# Notebook: a nanobody against an HNH endonuclease domain

## The target and its site

The target was an HNH endonuclease signature motif containing protein from Gammaproteobacteria; the sequence used may be one domain of it. HNH endonucleases are enzymes that cut nucleic acids.

Target sequence: MSKPRISLKKPRNRAFNQQQGRCYYCGTLMWAKSPKEVISKLKVTKKQAESLMCTGEHLTAHRDGGDDSYENIVAACLYCNQKRHKRKDDLSPVKYKALVKRRLEKGRWRNW

The binder was a nanobody, a single antibody domain that contacts its target mainly through three loops, CDR1, CDR2 and CDR3. Its residues are numbered sequentially along the chain.

Starting binder sequence: EVQLVESGGGLVQAGGSLRLSCVASGIGYSLYNMAWYRQPPGNERDWVATIIGRSTNYADSVKGRFTVSRDNAKNTLYLQMNSLEPEDTATYYCWDELRRIWGQGTLVTVSS

Backbone model:
């Protein structure tokens, strides 16, 4: 019998608030309910704001024994989440955050 | 402690050009979400341009004349101002959105 799926909204929203609305990886302001939350503050376009949607991110992946608990979920923007999950290597969240920081310092993180 | 220092302001004739610099001290990460603002004499501080990642956005009054850019190796944000007009006279400030700090400002005066 398969286990029920657990929504990540509650631990994600807790992480979002604890992180003051900023992405765990890149530090950019995210939105949780509406892109309007970031458009006027960051002066980005509506299309650019789409990639700043808050998502839930596992610190320890399910295949490595991680769960959906509040302690294992951080808030990350959609862009950082998608780019992380397209990688073939197995970077830990800490190592991935360091990679993102290096790319940001060079101005080469986002395509926009 | 992180500081932003603007330079490059001065007196220029209408139609002329200036390049402003904003140098960030003690930072390896902060130039990702940056902006330029200006405060005309006796007025409020107005948004001029934003650079976030590779994306730039401009106030309508400066589009096509001003260009924001950055050089992360030098920890420097630039504002290239072409086709200057007397209405561009203001103190120009850089803003670091991730750290929420202002520079000290540099005065630009455009004479007729």
């Amino acid at each position: 019998m398969s286990k029920p799926r657990i929504s990540l909204k509650k631990p994600r929203n807790r992480a979002f608030n604890q992180q003051q609305g900023r992405c765990y990886y890149c530090g950019t302001l995210m939105w949780a309910k509406s892109p309007k939350e970031v458009i006027s503050k960051l002066k980005v376009t509506k299309k650019q704001a789409e990639s700043l949607m808050c998502t839930g991110e596992h610190l320890t992946a399910h295949r490595d024994g991680g769960d959906d608990s509040y302690e294992n979920i951080v808030a990350a923007c959609l862009y950082c989440n998608q780019k992380r999950h397209k990688r073939k290597d197995d970077l830990s969240p800490v190592k991935y955050k360091a990679l993102v920081k290096r790319r940001l310092e060079k101005g080469r993180w986002r395509n926009w | 402690e992180v500081q932003l220092v603007e330079s490059g302001g001065g007196l220029v004739q209408a139609g002329g050009s200036l390049r402003l610099s904003c140098v960030a001290s003690g930072i390896g990460y902060s130039l990702y979400n940056m902006a330029w603002y200006r405060q005309p004499p006796g007025n409020e501080r107005d948004w001029v341009a934003t650079i976030i990642g590779r994306s730039t956005n401009y106030a309508d009054s400066v589009k096509g004349r001003f260009t924001v850019s950055r050089d992360n190796a030098k920890n420097t944000l630039y504002l290239q101002m072409n086709s200057l007009e007397p209405e561009d006279t203001a103190t120009y400030y850089c803003w670091d959105e991730l750290r929420r700090i202002w520079g000290q400002g540099t005065l630009v005066t455009v004479s007729s």

The site combined helix residues, including Leu42, Gln48, Leu104 and Glu105, with loop residues around Arg22, Gly27 and Lys43 and the C-terminal stretch from Gly107 to Trp112. It was rich in positive charge (Arg22, Lys43, Arg103, Lys106, Arg108, Arg110), with greasy or aromatic surface at Leu42, Leu104, Trp109 and Trp112.

In the starting model, binder Glu97 in CDR3 formed a salt bridge with target Arg22. In CDR2, Arg54, Ser55 and Asn57 hydrogen-bonded to the target, while Tyr32 in CDR1 lay against Leu104.

The structures were computed, and so was every effect on binding, judged from how a structure prediction model scored the interface; nothing here was measured, and whether any design really binds is unknown.

## CDR1 beside Leu104

The first substitution was Y32I, in CDR1. Introducing it gave a predicted improvement in binding, so Ile32 entered the template. Tyr32 had packed against target Leu104, and Ile32 kept that contact. Binder Arg54 also gained a hydrogen bond to the backbone of Gly107. A plausible reason is that a compact, wholly nonpolar side chain suited the leucine better than a phenol did.

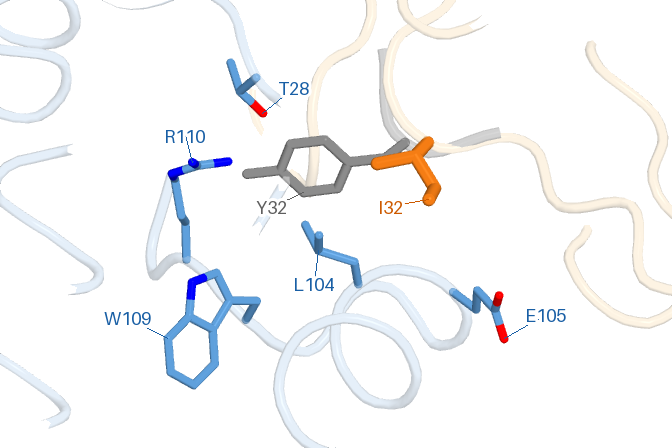
Close-up of Y32I, with the old side chain in gray, the new one in orange and target residues Thr28, Leu104, Glu105, Trp109 and Arg110 in blue. The close-ups each come from a single predicted structure, whose polar contacts are dashed; some don't hold up in repeat predictions, and the text doesn't count them.

## CDR3 at Arg22, CDR2 at Gln48

The next mutant carried E97M, in CDR3. Owing to this substitution, the complex was predicted to weaken greatly, and the template stood. Glu97 had paired with the positive charge of target Arg22 and rested on Leu42. With Met97 the model settled on no pose it could trust. Methionine is greasy enough for Leu42 but has no charge to offer Arg22, which probably explains the loss.

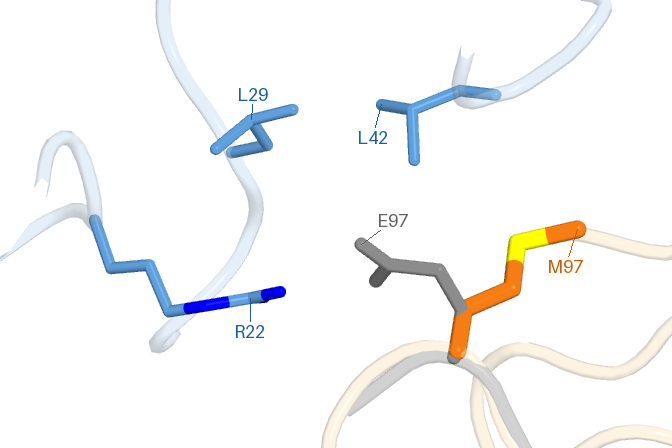
Close-up of E97M, the variant laid onto the earlier design's pose, with target residues Arg22, Leu29 and Leu42.

S55D followed, in CDR2. For the binder in complex with the target, it was predicted to be a strongly affinity-reducing change, and it was not kept. Ser55 had hydrogen-bonded to target Gln48 and packed against Trp112. Asp55 left the model without a reliable pose. The likely problem was a full negative charge placed against the largely nonpolar face of the tryptophan.

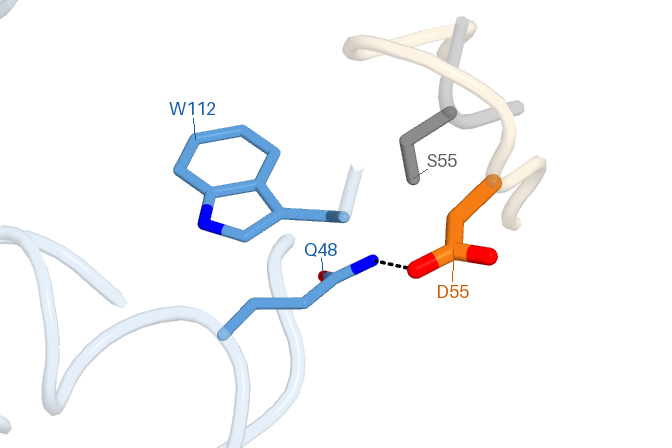
Close-up of S55D, with target residues Gln48 and Trp112.

## The edge of CDR1, and Arg22 again

G28R put a long, positively charged side chain at the edge of CDR1. All told, the variant was predicted to bind the target about as strongly as the template, which was left unchanged. Gly28 had made no steady contact. Arg28 only grazed target Glu105, and elsewhere binder Arg100 gained a hydrogen bond to Gln20. The charges at 28 and 105 were opposite, but so slight a contact probably added little.

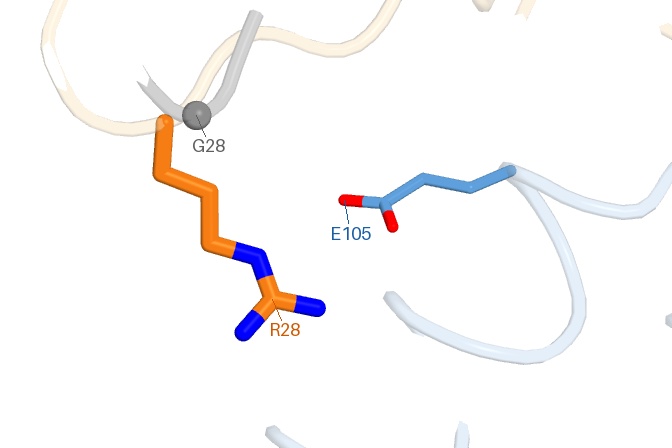
Close-up of G28R, with target residue Glu105.

E97Q returned to the CDR3 position facing Arg22. Introducing it gave a large predicted decline in binding, and Glu97 stayed. Glutamine is close to glutamate in size and shape but is neutral. The salt bridge to target Arg22 was therefore no longer possible, and the model offered no dependable pose. As with methionine, the missing negative charge is the simplest explanation.

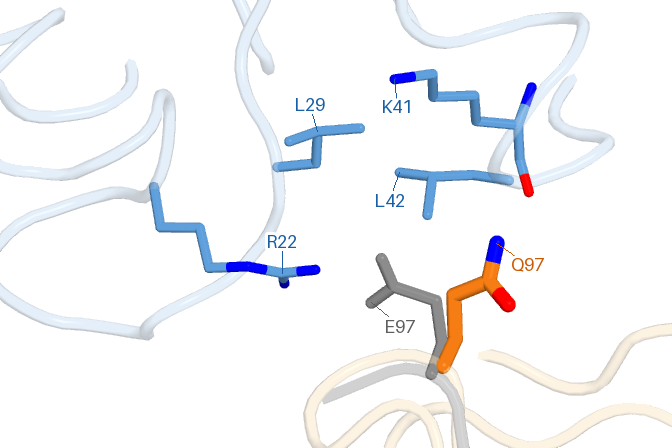
Close-up of E97Q, the variant laid onto the earlier design's pose, with target residues Arg22, Leu29, Lys41 and Leu42.

## CDR2 near Lys43, CDR1 near Thr28

N57E changed a CDR2 residue whose side chain had hydrogen-bonded to the backbone of target Lys43. Owing to N57E, the complex was predicted to weaken greatly, and the substitution was dropped. No pose for Glu57 was convincing. A negative charge near a lysine might have been expected to help, so charge alone does not account for the result; losing asparagine's neutral amide may have mattered more.

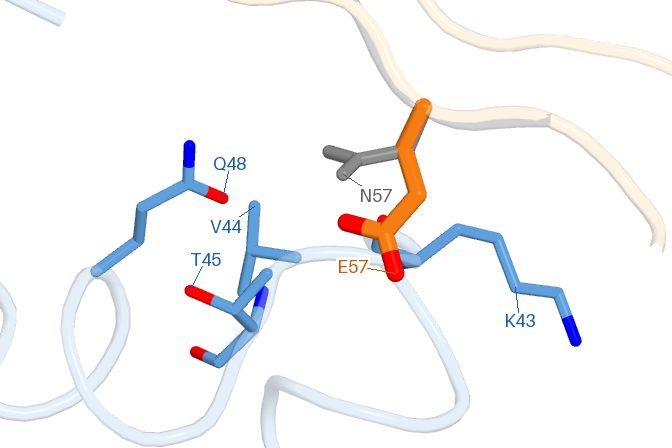
Close-up of N57E, the variant laid onto the earlier design's pose, with target residues Lys43, Val44, Thr45 and Gln48.

N33T, in CDR1, exchanged one small polar side chain for another. For the binder in complex with the target, it was predicted to be a strongly affinity-reducing change, and Asn33 was retained. Asn33 had made only light contact with target Thr28, yet with Thr33 the model lost confidence in the whole arrangement. The contacts do not explain so large an effect.

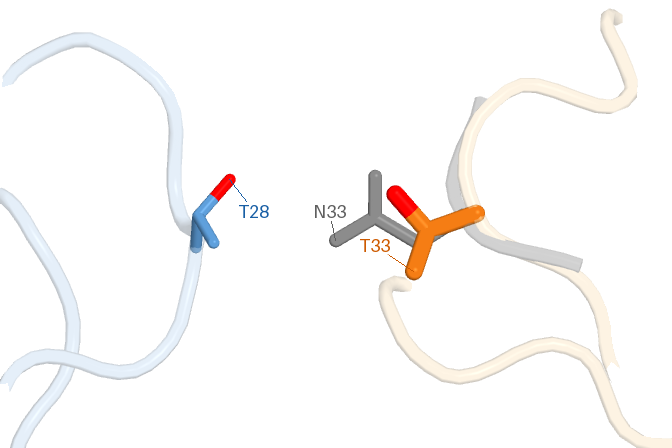
Close-up of N33T, with target residue Thr28.

## CDR2 over the C-terminal stretch

G53Q gave a CDR2 glycine a long polar side chain. All told, the variant was predicted to bind the target more strongly, and Gln53 joined Ile32 in the template. Gly53 had scarcely met target Trp112. Gln53 instead lay across Leu104, Gly107 and Arg110. The gain probably came from the added contact surface, which glycine, having no side chain, could not supply.

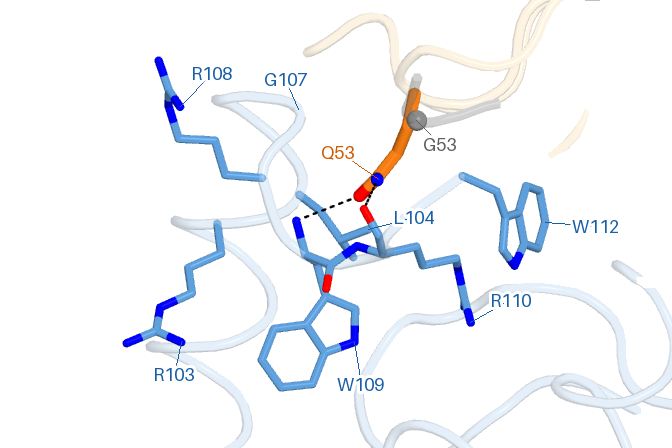
Close-up of G53Q, with target residues Arg103, Leu104, Gly107, Arg108, Trp109, Arg110 and Trp112.

## CDR3 beside Arg22, CDR2 beside Leu42

R100H altered a CDR3 arginine that sat lightly beside target Arg22, a residue of the same charge. Introducing it gave a predicted decline in binding, and the template was unchanged. His100 actually formed a hydrogen bond to Arg22, so its own contacts do not explain the result. Farther off, binder Asn72 lost its hydrogen bond to the backbone of Glu105, which may have contributed.

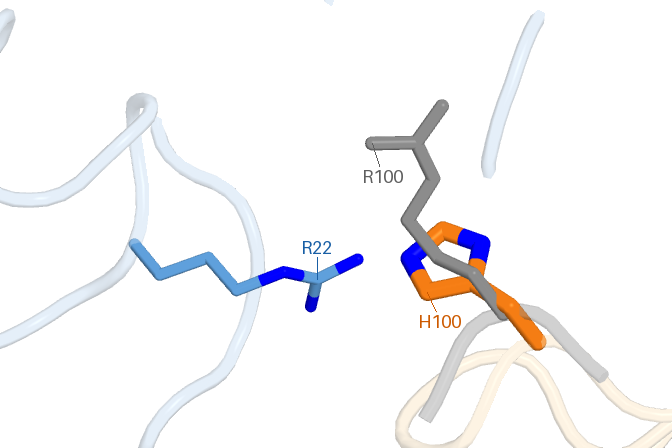
Close-up of R100H, with target residue Arg22.

T50Q enlarged a CDR2 side chain that had lightly touched target Leu42 and Lys43. Owing to T50Q, the complex was predicted to weaken greatly, and Thr50 stayed. No trustworthy pose emerged for the mutant. Glutamine is longer than threonine and may have been too bulky for this spot, though without a firm pose that remains a guess.

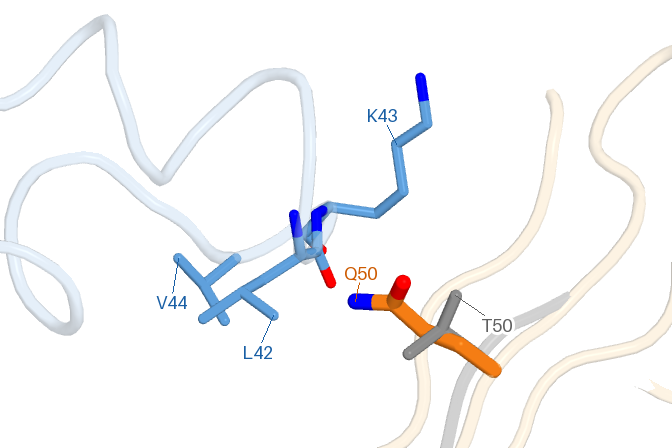
Close-up of T50Q, the variant laid onto the earlier design's pose, with target residues Leu42, Lys43 and Val44.

## CDR1 near Thr28, CDR2 at the C-terminal stretch

N33L tried a greasy side chain at the CDR1 position near Thr28. For the binder in complex with the target, it was predicted to be an affinity-reducing change, and it was set aside. Leu33 touched target Thr28 as lightly as Asn33 had. The visible losses were elsewhere: Arg54 and Asn72 gave up hydrogen bonds to the backbones of Gly107 and Glu105, while Arg100 moved against Arg22. Those lost bonds may account for the decline.

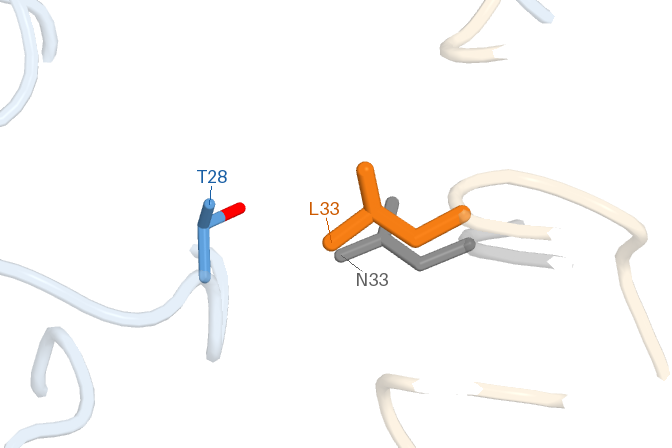
Close-up of N33L, with target residue Thr28.

R54E reversed the charge of a CDR2 residue. All told, the variant was predicted to bind the target much more weakly, and Arg54 was kept. The arginine side chain had hydrogen-bonded to the backbones of target Gly107 and Arg110. With Glu54 the model reached no firm pose, despite the positive charges nearby. Probably the shorter, acidic side chain could not replace those bonds.

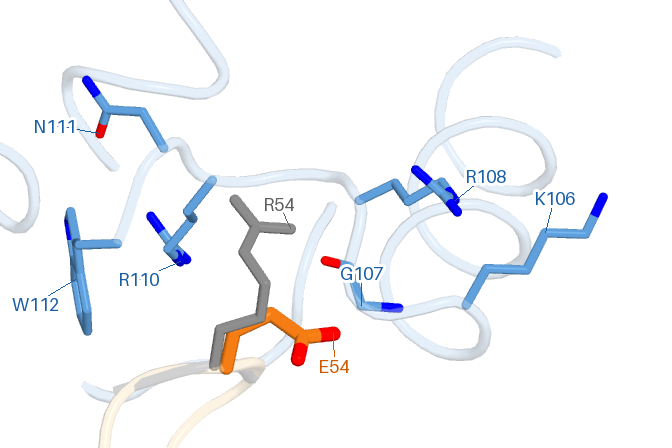
Close-up of R54E, the variant laid onto the earlier design's pose, with target residues Lys106, Gly107, Arg108, Arg110, Asn111 and Trp112.

S55E placed a longer acid at the CDR2 position between Gln48 and Trp112. Introducing it gave a large predicted decline in binding, so Ser55 remained. The serine's hydrogen bond to target Gln48 and its packing on Trp112 had no reliable counterpart in the mutant. As with aspartate, a negative charge beside the tryptophan was probably poorly accommodated.

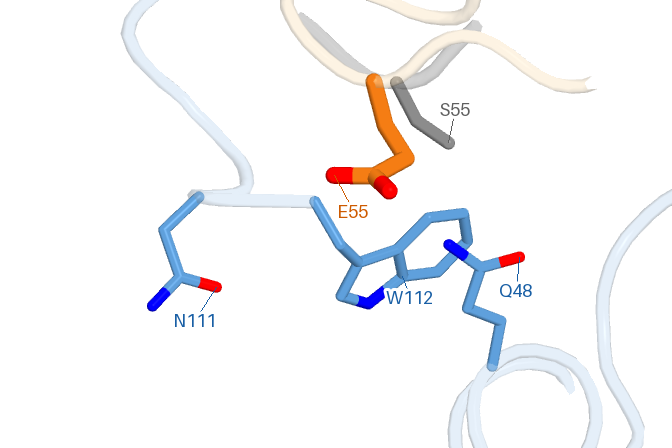
Close-up of S55E, with target residues Gln48, Asn111 and Trp112.

S55L put a nonpolar side chain at the same position. Owing to S55L, the complex was predicted to strengthen greatly, and Leu55 was carried forward with Ile32 and Gln53. The serine's hydrogen bond to target Gln48 was gone, but Leu55 packed on both Gln48 and Trp112. Gln53 gained hydrogen bonds to the backbones of Leu104 and Arg108, while Arg54 lost its bond to Gly107. Greasy contact with the tryptophan probably outweighed the lost polar one.

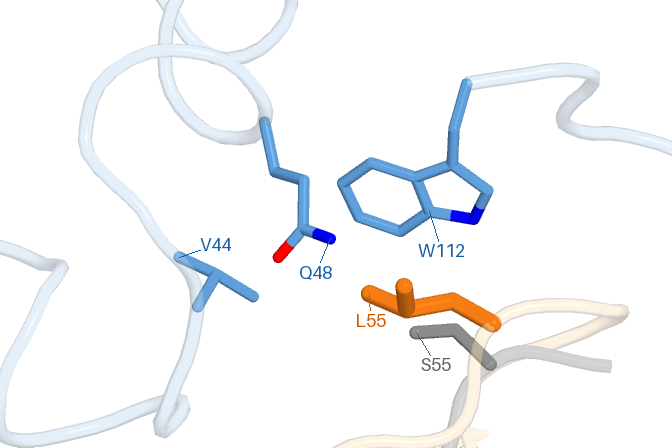
Close-up of S55L, with target residues Val44, Gln48 and Trp112.

Q53V shortened the CDR2 side chain lying over the C-terminal stretch and made it nonpolar. For the binder in complex with the target, it was predicted to be an affinity-reducing change, and Gln53 stayed. Gln53 had hydrogen-bonded to the backbones of target Leu104, Arg108 and Trp109 and packed on Leu104, Gly107 and Arg110. Val53 kept only the packing on Gly107. Arg54 recovered its bond to the Gly107 backbone, but valine's side chain cannot hydrogen-bond, which likely explains the decline.

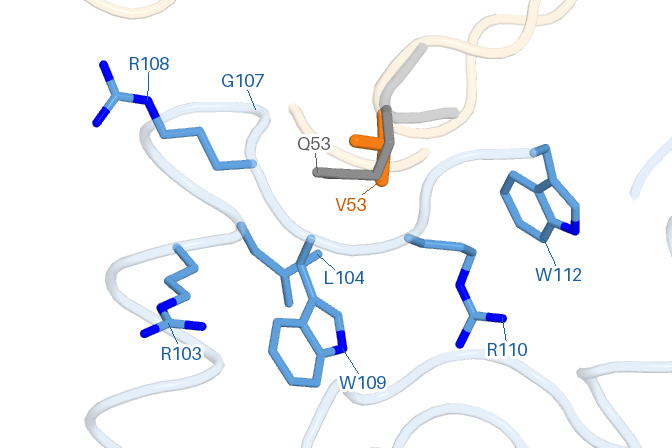
Close-up of Q53V, with target residues Arg103, Leu104, Gly107, Arg108, Trp109, Arg110 and Trp112.

## CDR3 along Arg22 and Gly27

L98Y introduced an aromatic ring into CDR3. All told, the variant was predicted to bind the target about as well as the template, which was not altered. Leu98 had made light contact with target Arg22 and Gly27, and Tyr98 packed on both more fully. Why the fuller contact brought no predicted gain is not clear from the model.

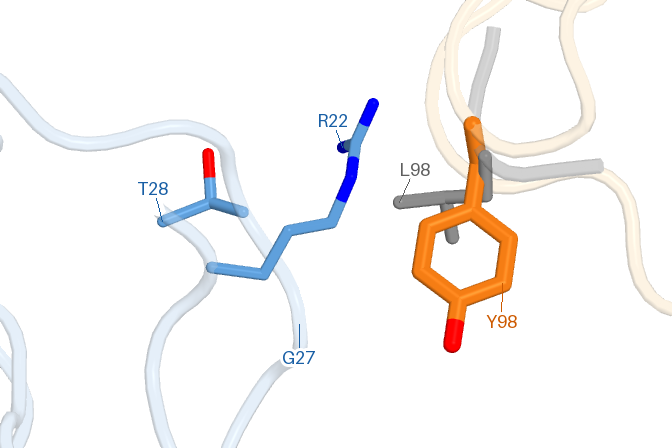
Close-up of L98Y, with target residues Arg22, Gly27 and Thr28.

E97D kept the negative charge opposite Arg22 but shortened the side chain. Introducing it gave a predicted decline in binding, and Glu97 was retained. Asp97 preserved the salt bridge to target Arg22, and its backbone added a hydrogen bond there, but the packing on Leu42 was lost. Gln53 also gave up its bonds to the backbones of Leu104 and Arg108, bonding to Thr28 instead. The shorter acid probably met the charge but not the reach this position needed.

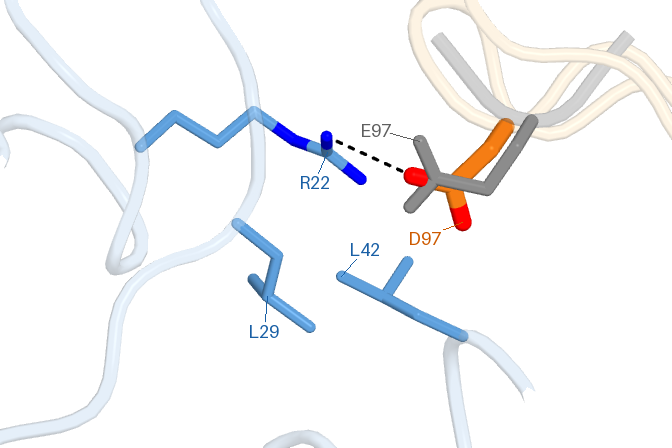
Close-up of E97D, with target residues Arg22, Leu29 and Leu42.

## The resulting complex

The best design carried Y32I, G53Q and S55L. It was predicted to bind far more strongly than the starting nanobody, with moderate confidence in the modelled interface.

Final binder sequence: EVQLVESGGGLVQAGGSLRLSCVASGIGYSLINMAWYRQPPGNERDWVATIIQRLTNYADSVKGRFTVSRDNAKNTLYLQMNSLEPEDTATYYCWDELRRIWGQGTLVTVSS

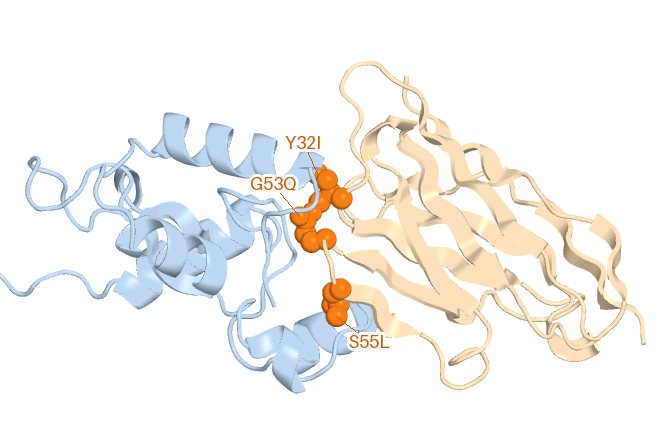
The whole final complex, with the target in pale blue, the binder in pale orange and the side chains that differ from the start as orange spheres.

## What this target wants from a binder

The predictions favored a binder anchored at two places: target Arg22 beside Leu42, and the C-terminal stretch with neighboring Leu104 and Gln48.

At position 97, they favored glutamate. Neutral replacements fared far worse, and aspartate, which kept the charge but was shorter, still fell behind. At position 55, they favored a nonpolar side chain against Trp112: leucine did much better than serine, while both acids did much worse. At position 53, they favored a long side chain able to hydrogen-bond, since glutamine beat both glycine and valine. At position 32, isoleucine was preferred to tyrosine beside Leu104.

Arg54, Asn57 and Thr50 were best left alone, though each was tested with only one replacement. Asn33 also resisted change, to threonine and leucine alike, for reasons its slight contacts did not reveal. Arg100 was preferred to histidine despite sitting near a like charge. Positions 28 and 98 tolerated the single change tried at each, without benefit.

The main things to avoid were removing the acid that faces Arg22, placing an acid against Trp112, and giving up the CDR2 side chains that hydrogen-bond to the target's backbone. A new contact was not enough by itself: His100 and Tyr98 both gained one, and neither was predicted to improve binding.